The target is a Bacillota protein containing an endonuclease/exonuclease/phosphatase domain. Its binding site combines helical surfaces and neighbouring loops, with hydrophobic side chains set among acidic ones.

Target sequence: MSINMNDFGGKNEHLMSHRYFNNRDRKYRIDWKYWAKQVKKDETWDNLKEYILDKQPDLLVIEEMLISCYESIDFIGELEEMGYSYIEECLPERGNYSLTMMFLRDGNPKYIPSPGKYRENRSVVCKEDDLLICGSHFPCESDEIFLNHMENFVVDNLNDDFLLVGDLNANDQTRENKKMINRLLDKGAVDLWMMFGNDENTPTEAQYQGRLDYAIASPSLAKKVKNIEIDPFLMNAGVTDHAAIIVDINE

The starting design is a 68-residue minibinder that meets the site with two helices: SEELKELLKEKKEFKEFIEEEMEKLNKQVEKRGSDDKLVQVVKRIKDPQYKEMLEDVEEEIKEIEEKL

The predicted pose of the binder on its target:
Amino acid sequence: MSINMNDFGGKNEHLMSHRYFNNRDRKYRIDWKYWAKQVKKDETWDNLKEYILDKQPDLLVIEEMLISCYESIDFIGELEEMGYSYIEECLPERGNYSLTMMFLRDGNPKYIPSPGKYRENRSVVCKEDDLLICGSHFPCESDEIFLNHMENFVVDNLNDDFLLVGDLNANDQTRENKKMINRLLDKGAVDLWMMFGNDENTPTEAQYQGRLDYAIASPSLAKKVKNIEIDPFLMNAGVTDHAAIIVDINE
Amino acid sequence: SEELKELLKEKKEFKEFIEEEMEKLNKQVEKRGSDDKLVQVVKRIKDPQYKEMLEDVEEEIKEIEEKL
């Protein structure tokens, strides 16, 4: 399962909510009471926990996982009590307020460095048995260096069982992210949503920006996939502005 | 003025909020241990932010109280 949690700011444009706490400028009026109430009122942590308890994923990727508060520690502790462990090597060396995190239930994953060791907060890679899994949050802006490292990484692994999953910010044919995904497909990668005959433009984000969240597989892995789902449940509830991507893999 | 008294109340409430957040983070340090990597990452982000915010709000409170 992969889900972007919008920095745990709910369905609102809260990408900046913790930045309002952390980016203090005396020139600007900042209503900290409003932001504190929105975070606590939304109960986003509890709703996500309940969703995970219901779905019981073996592997969970959270994009825009907030890491700058005590609630993050509490939430991760609760996942640990449910049998999930996170890829500890993905924790940032620098003061990133959010990152992509990967959690495995009862797994023994081998950590793999992110593509090119570039913007390491964006991607997390592990190997579980013979399956190489990359969870990623592609930059919204065109980042040629990021895209080049990611493209090379995916192409180098197309002959093995490989999955790229996450928020790839690839909803428009004019975006460099989408152009790179199309090059991967031309080189033999499989868009799992499209493989099952689904609508390419199915929205995964609340503001109707189209399909931003993807599951891209190697050909060998694609043959083992039973199902893919875009589940808007948390998005419709206002817990986040993204839908979850759920992939069922056999054996 | 009443505007200054209202602003003072708001700044004192913000100071209390910062102090409460710091205490909750310290409880997580006690629970998981100071050597826990997750605790260290969160503290590396939050400790300097809390320090700056607390210093700023304490100075603002002092300035307002001097005008009253």
């Amino acid at each position: 399962m992969s889900i972007n949690m919008n920095d745990f700011g709910g369905k609102n444009e809260h990408l900046m909510s913790h930045r309002y706490f952390n980016n203090r400028d005396r020139k600007y009026r900042i209503d900290w009471k409003y932001w504190a109430k929105q975070v606590k009122k939304d109960e986003t942590w509890d709703n996500l926990k309940e969703y995970i308890l219901d779905k019981q994923p073996d592997l969970l990727v959270i994009e825009e996982m907030l890491i700058s508060c005590y609630e993050s520690i509490d939430f991760i502790g609760e996942l640990e009590e449910m049998g999930y462990s996170y890829i500890e090597e993905c924790l940032p060396e620098r003061g990133n307020y959010s990152l992509t995190m990967m959690f495995l239930r009862d797994g023994n994953p081998k950590y793999i460095p992110s593509p090119g060791k570039y913007r390491e907060n964006r991607s997390v890679v592990c190997k579980e048995d013979d399956l190489l899994i990359c969870g990623s949050h592609f930059p919204c802006e065109s980042d040629e260096i990021f895209l080049n490292h990611m493209e090379n990484f995916v192409v180098d692994n197309l002959n093995d069982d490989f999955l790229l999953v996450g928020d790839l910010n690839a909803n428009d044919q004019t975006r460099e992210n989408k152009k790179m995904i199309n090059r991967l497909l031309d080189k033999g990668a499989v868009d799992l949503w499209m493989m099952f005959g689904n609508d390419e433009n199915t929205p995964t984000e609340a503001q109707y920006q189209g399909r931003l969240d993807y599951a891209i597989a190697s050909p060998s892995l694609a043959k083992k996939v039973k199902n893919i789902e875009i589940d808007p449940f948390l998005m419709n509830a206002g817990v986040t502005d993204h839908a979850a991507i759920i992939v069922d893999i056999n054996e | 003025s009443e505007e200054l008294k209202e602003l003072l109340k708001e700044k004192k409430e913000f100071k209390e909020f910062i102090e409460e957040e710091m205490e909750k983070l310290n409880k997580q340090v006690e629970k998981r241990g100071s050597d826990d990597k997750l605790v260290q990452v969160v503290k590396r982000i939050k400790d300097p932010q809390y320090k700056e915010m607390l210093e700023d709000v304490e100075e603002e409170i002092k300035e307002i109280e001097e005008k009253l």

All structures and binding effects described here are computed, not measured. Each step mutates the incumbent, the best design so far, and is compared with it.

Step 1 makes I45G, and predicted binding is reduced. Ile45, on the binder's second helix, packs against target Ile67, Ser68, Gly95 and Tyr97, whereas the mutant cannot be placed reliably. Glycine removes that hydrophobic side chain and may also loosen the helix. The mutation is dropped.

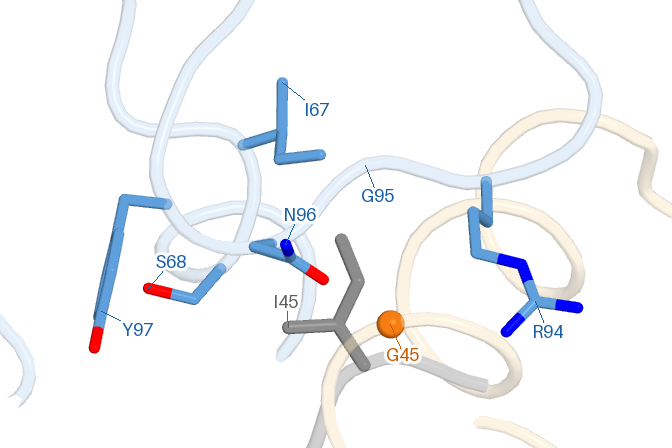
I45G with target Ile67, Ser68 and Arg94 to Tyr97, showing the old side chain in gray, the new in orange and target residues in blue. These views use one predicted model apiece and draw its polar contacts as dashes; the description keeps to bonds found in a majority of the models.

In step 2, D56A leaves predicted binding essentially unchanged. This second-helix position trades a salt bridge with target Arg26 for packing against target Phe21. Either the bridge contributes little or the new contact offsets its loss. The incumbent stays.

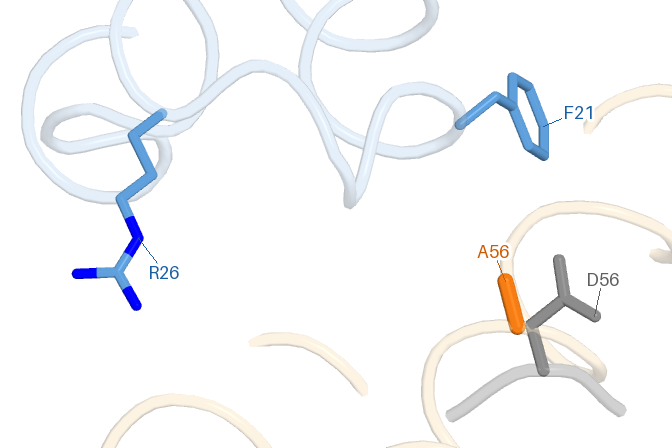
D56A with target Phe21 and Arg26.

Step 3 combines I45M and K46R, and the modelled interaction gets much weaker. Both original residues touch target Ser68, with Lys46 hydrogen-bonding to its backbone. The longer replacements may fit this loop poorly, but no dependable complex emerges and their effects cannot be separated. Neither is kept.

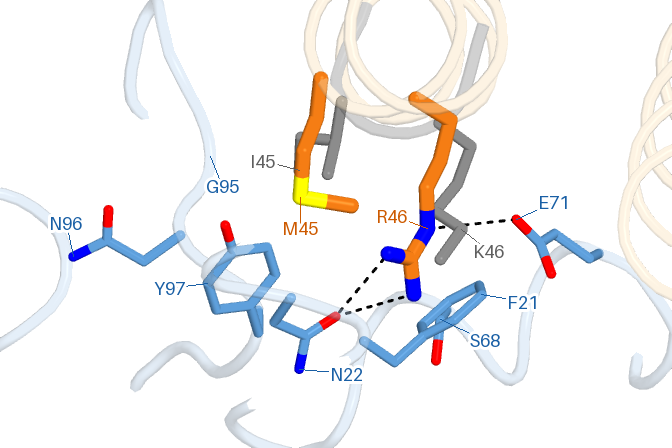
I45M and K46R near target Ser68, Glu71 and Tyr97.

With R32Q in step 4, predicted binding is weaker. Arg32, on the binder's first helix, lies against target Ile73 and forms a salt bridge with Glu80. The mutant's placement is uncertain, but the smaller, neutral glutamine plausibly engages less of this target helix. Arg32 remains.

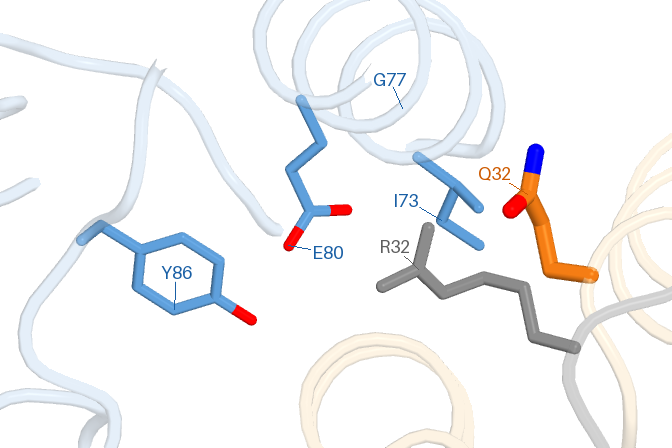
R32Q with target Ile73, Gly77, Glu80 and Tyr86.

Step 5 introduces V41P, with a strongly negative predicted effect. Val41 rests on target Leu91 and Pro92, and the mutant has no well-defined binding mode. Proline lacks a backbone amide hydrogen and probably distorts the second helix where it meets this loop. It is discarded.

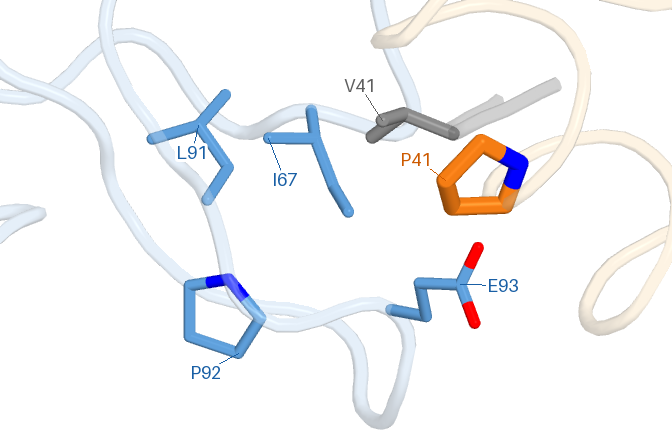
V41P with target Ile67, Leu91, Pro92 and Glu93.

L25F, in step 6, has a roughly neutral predicted effect. Leu25 on the first helix only grazes target Tyr70 and Ile73. Phenylalanine packs on Ile73, but binder Val42 loses its contact with target Cys69, so the gain may be offset. Leu25 is retained.

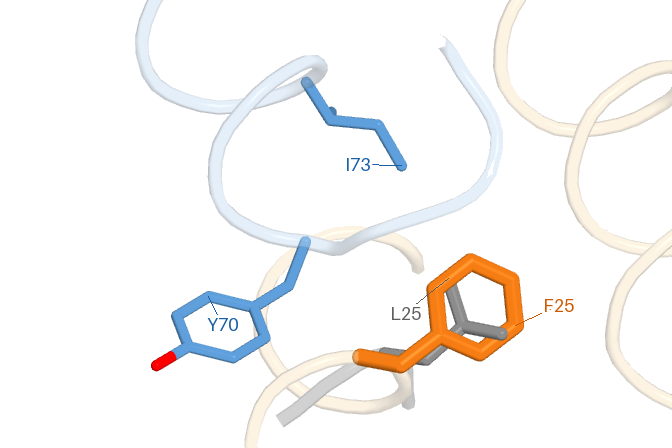
L25F with target Tyr70 and Ile73.

Step 7 makes V42I, and the modelled interaction gets weaker. Val42, on the second helix, contacts target Cys69 and Ile73, while the mutant yields no trustworthy arrangement. Sensitivity to a single added carbon suggests a tight space. The incumbent stands.

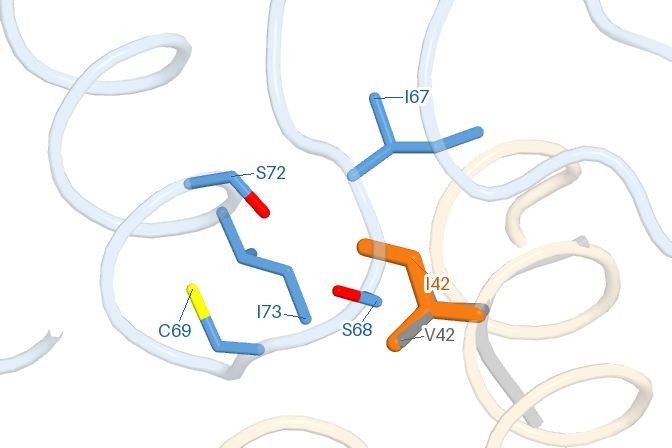
V42I with target Ile67, Ser68, Cys69, Ser72 and Ile73.

In step 8, K46L makes predicted binding much stronger. Leucine gives up lysine's hydrogen bond to the target Ser68 backbone but packs on both Ser68 and Cys69, which suggests that this spot suits a nonpolar side chain. Among other shifts, binder Lys31 gains a salt bridge with target Asp74, and binder Val39 reaches target Ile73. This design becomes the incumbent.

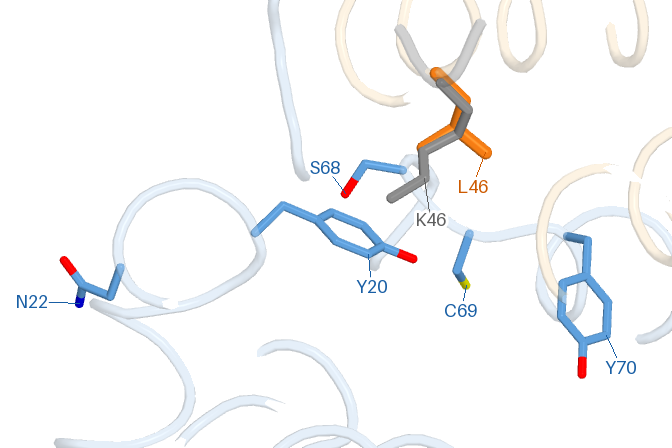
K46L with target Tyr20, Asn22, Ser68, Cys69 and Tyr70.

Step 9 pairs K27E with R32W, and predicted binding is improved. Binder position 27 makes no lasting target contact in either form. Trp32 loses arginine's salt bridge to target Glu80 but spreads across Ile73, Asp74, Gly77, Glu78 and Glu81, and hydrogen-bonds to Asp74. Its flat ring may exploit the room left by Gly77, although the gain cannot be assigned to one mutation. Both are carried forward.

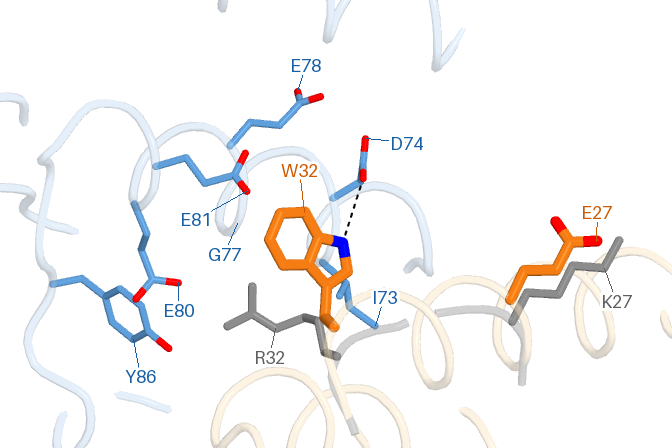
R32W and K27E, with target Ile73, Asp74, Gly77, Glu78, Glu80, Glu81 and Tyr86.

After W32G and D56S in step 10, predicted binding is sharply reduced. Gly32 keeps none of tryptophan's contacts, while Ser56 hydrogen-bonds to target Arg29 where Asp56 has no steady partner in the incumbent. The binder shifts, and its Leu25 and Gln28 leave target Tyr70. Losing the ring is the likelier cause, though it is not tested alone. Both mutations are dropped.

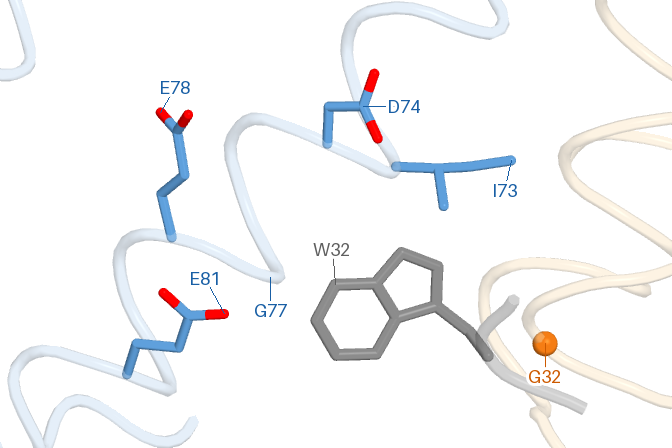
W32G with target Ile73, Asp74, Gly77, Glu78 and Glu81.

Step 11 brings Q28H and Q49M, and predicted binding is about the same. Like glutamine, His28 on the first helix packs against target Tyr70, Ile73 and Asp74 and hydrogen-bonds to Asp74, so it appears to fill the same role. Binder position 49 exchanges target Phe21 for His18. The incumbent is kept.

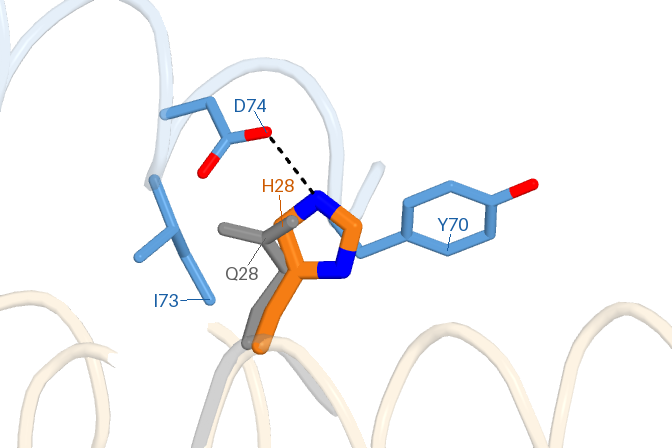
Q28H with target Tyr70, Ile73 and Asp74.

L38H in step 12 also leaves the modelled interaction largely unchanged. Leu38, on the second helix, packs on target Ile76 and Leu91. Histidine keeps Ile76, loses Leu91, and adds packing and hydrogen bonds with Ile73 and Tyr86. The polar gains may merely balance the lost hydrophobic contact, and Leu38 stays.

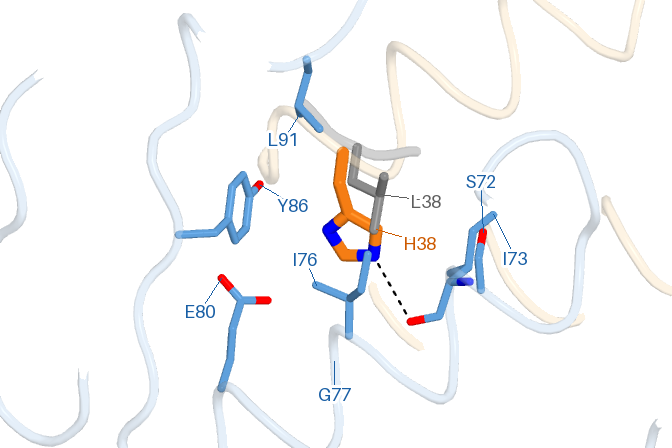
L38H with target Ile73, Ile76, Tyr86 and Leu91.

Step 13 makes Q28W, and predicted binding is much weaker. Tryptophan still touches target Tyr70 and Asp74, but loses glutamine's contact with Ile73 and its hydrogen bond to the Asp74 backbone. Since histidine appears tolerated, the larger ring is probably too bulky to sit in the same way. It is not adopted.

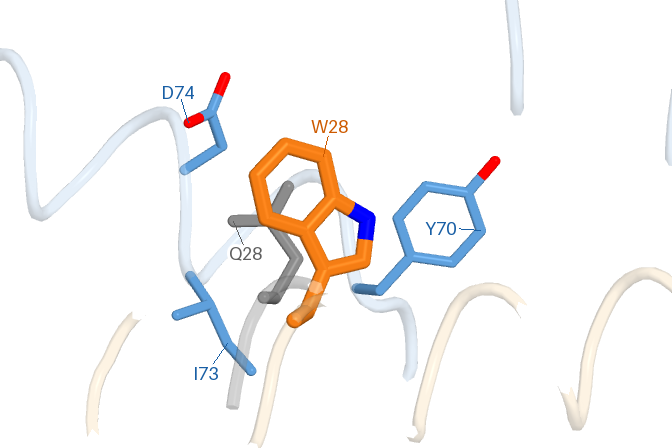
Q28W with target Tyr70, Ile73 and Asp74.

For D36R in step 14, the predicted effect is positive. Asp36, in the loop between the binder's helices, holds a negative charge near target Glu80. Arginine replaces that likely repulsion with a salt bridge, giving Glu80 the kind of partner it lost with R32W. The mutant becomes the incumbent.

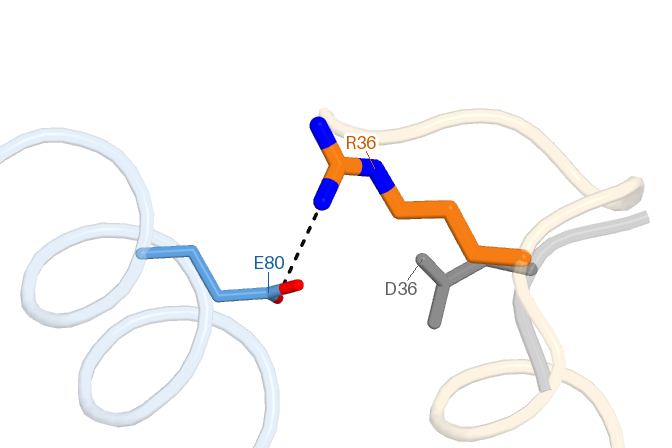
D36R with target Glu80.

Step 15 combines K37I and V41L on the second helix, and predicted binding is reduced. Ile37 still packs on target Glu88, and Leu41 adds target Ile67 to the Leu91 and Pro92 contacts. However, the binder moves, and its Glu52 loses a salt bridge with target Lys27. Crowding at position 41 or loss of positive charge near Glu88 could be responsible. Neither mutation is kept.

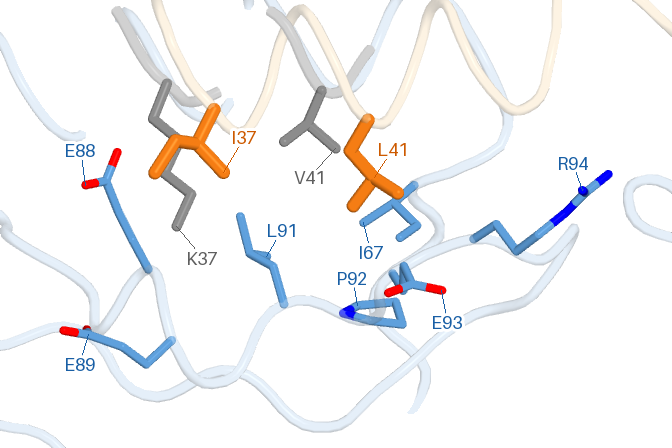
V41L and K37I with target Ile67, Glu88, Leu91 and Pro92.

In step 16, E20K and R44G leave predicted binding effectively unchanged. Binder position 20 has no stable contact before or after, and Gly44 loses arginine's hydrogen bond to the target Glu93 backbone. Binder Asp56 gains a salt bridge with target Arg24, while binder Glu52 loses its bridge with target Lys27. The Arg44 bond may be dispensable, or compensated here. The incumbent stands.

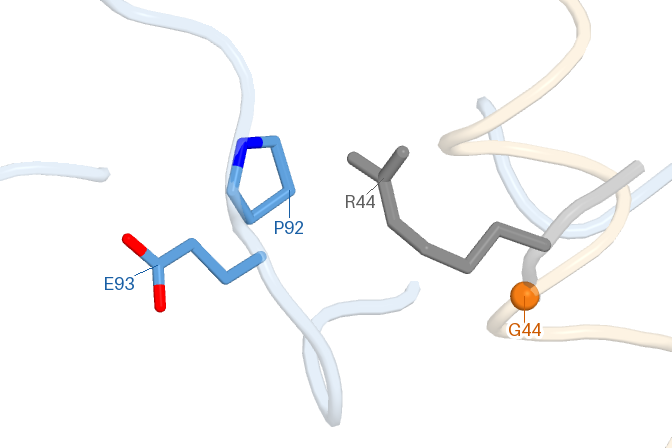
R44G with target Pro92 and Glu93.

The best design overall comes from step 14 and carries K27E, R32W, D36R and K46L. Its interface is modelled with confidence, and its predicted binding is much stronger than that of the starting design.

Final sequence: SEELKELLKEKKEFKEFIEEEMEKLNEQVEKWGSDRKLVQVVKRILDPQYKEMLEDVEEEIKEIEEKL

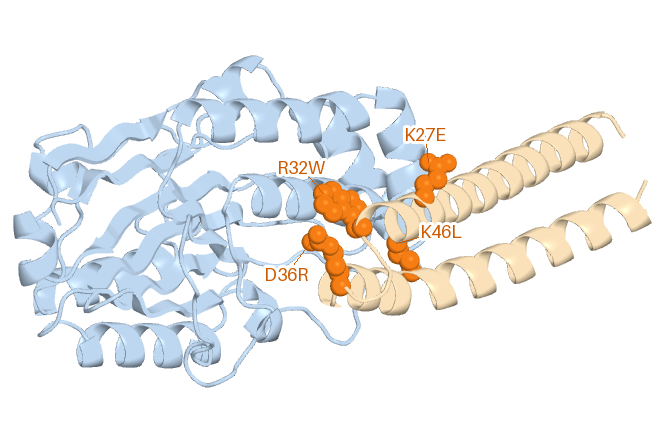
The final complex, with the target in pale blue, the binder in pale orange and side chains that differ from the start as orange spheres.

The predictions favor a binder that covers both the target helix from Tyr70 to Glu81 and the adjacent loops. Along the helix, they favor a broad aromatic ring at binder position 32 over target Gly77, a medium-sized hydrogen-bonding residue at 28 beside target Asp74, and a positive charge at 36 facing target Glu80. On the binder's second helix, they favor closely fitted aliphatic residues: valine at 41 against target Leu91 and Pro92, valine at 42 against Ile73, isoleucine at 45 against Ser68, and leucine at 46 against Ser68 and Cys69.

Binder positions 25, 38 and 56, and perhaps 44, appear more forgiving, and extra contacts alone do not ensure stronger predicted binding. The models argue against proline at 41, glycine at 45, small residues at 32, added bulk at 42, tryptophan at 28 and an acidic side chain next to target Glu80.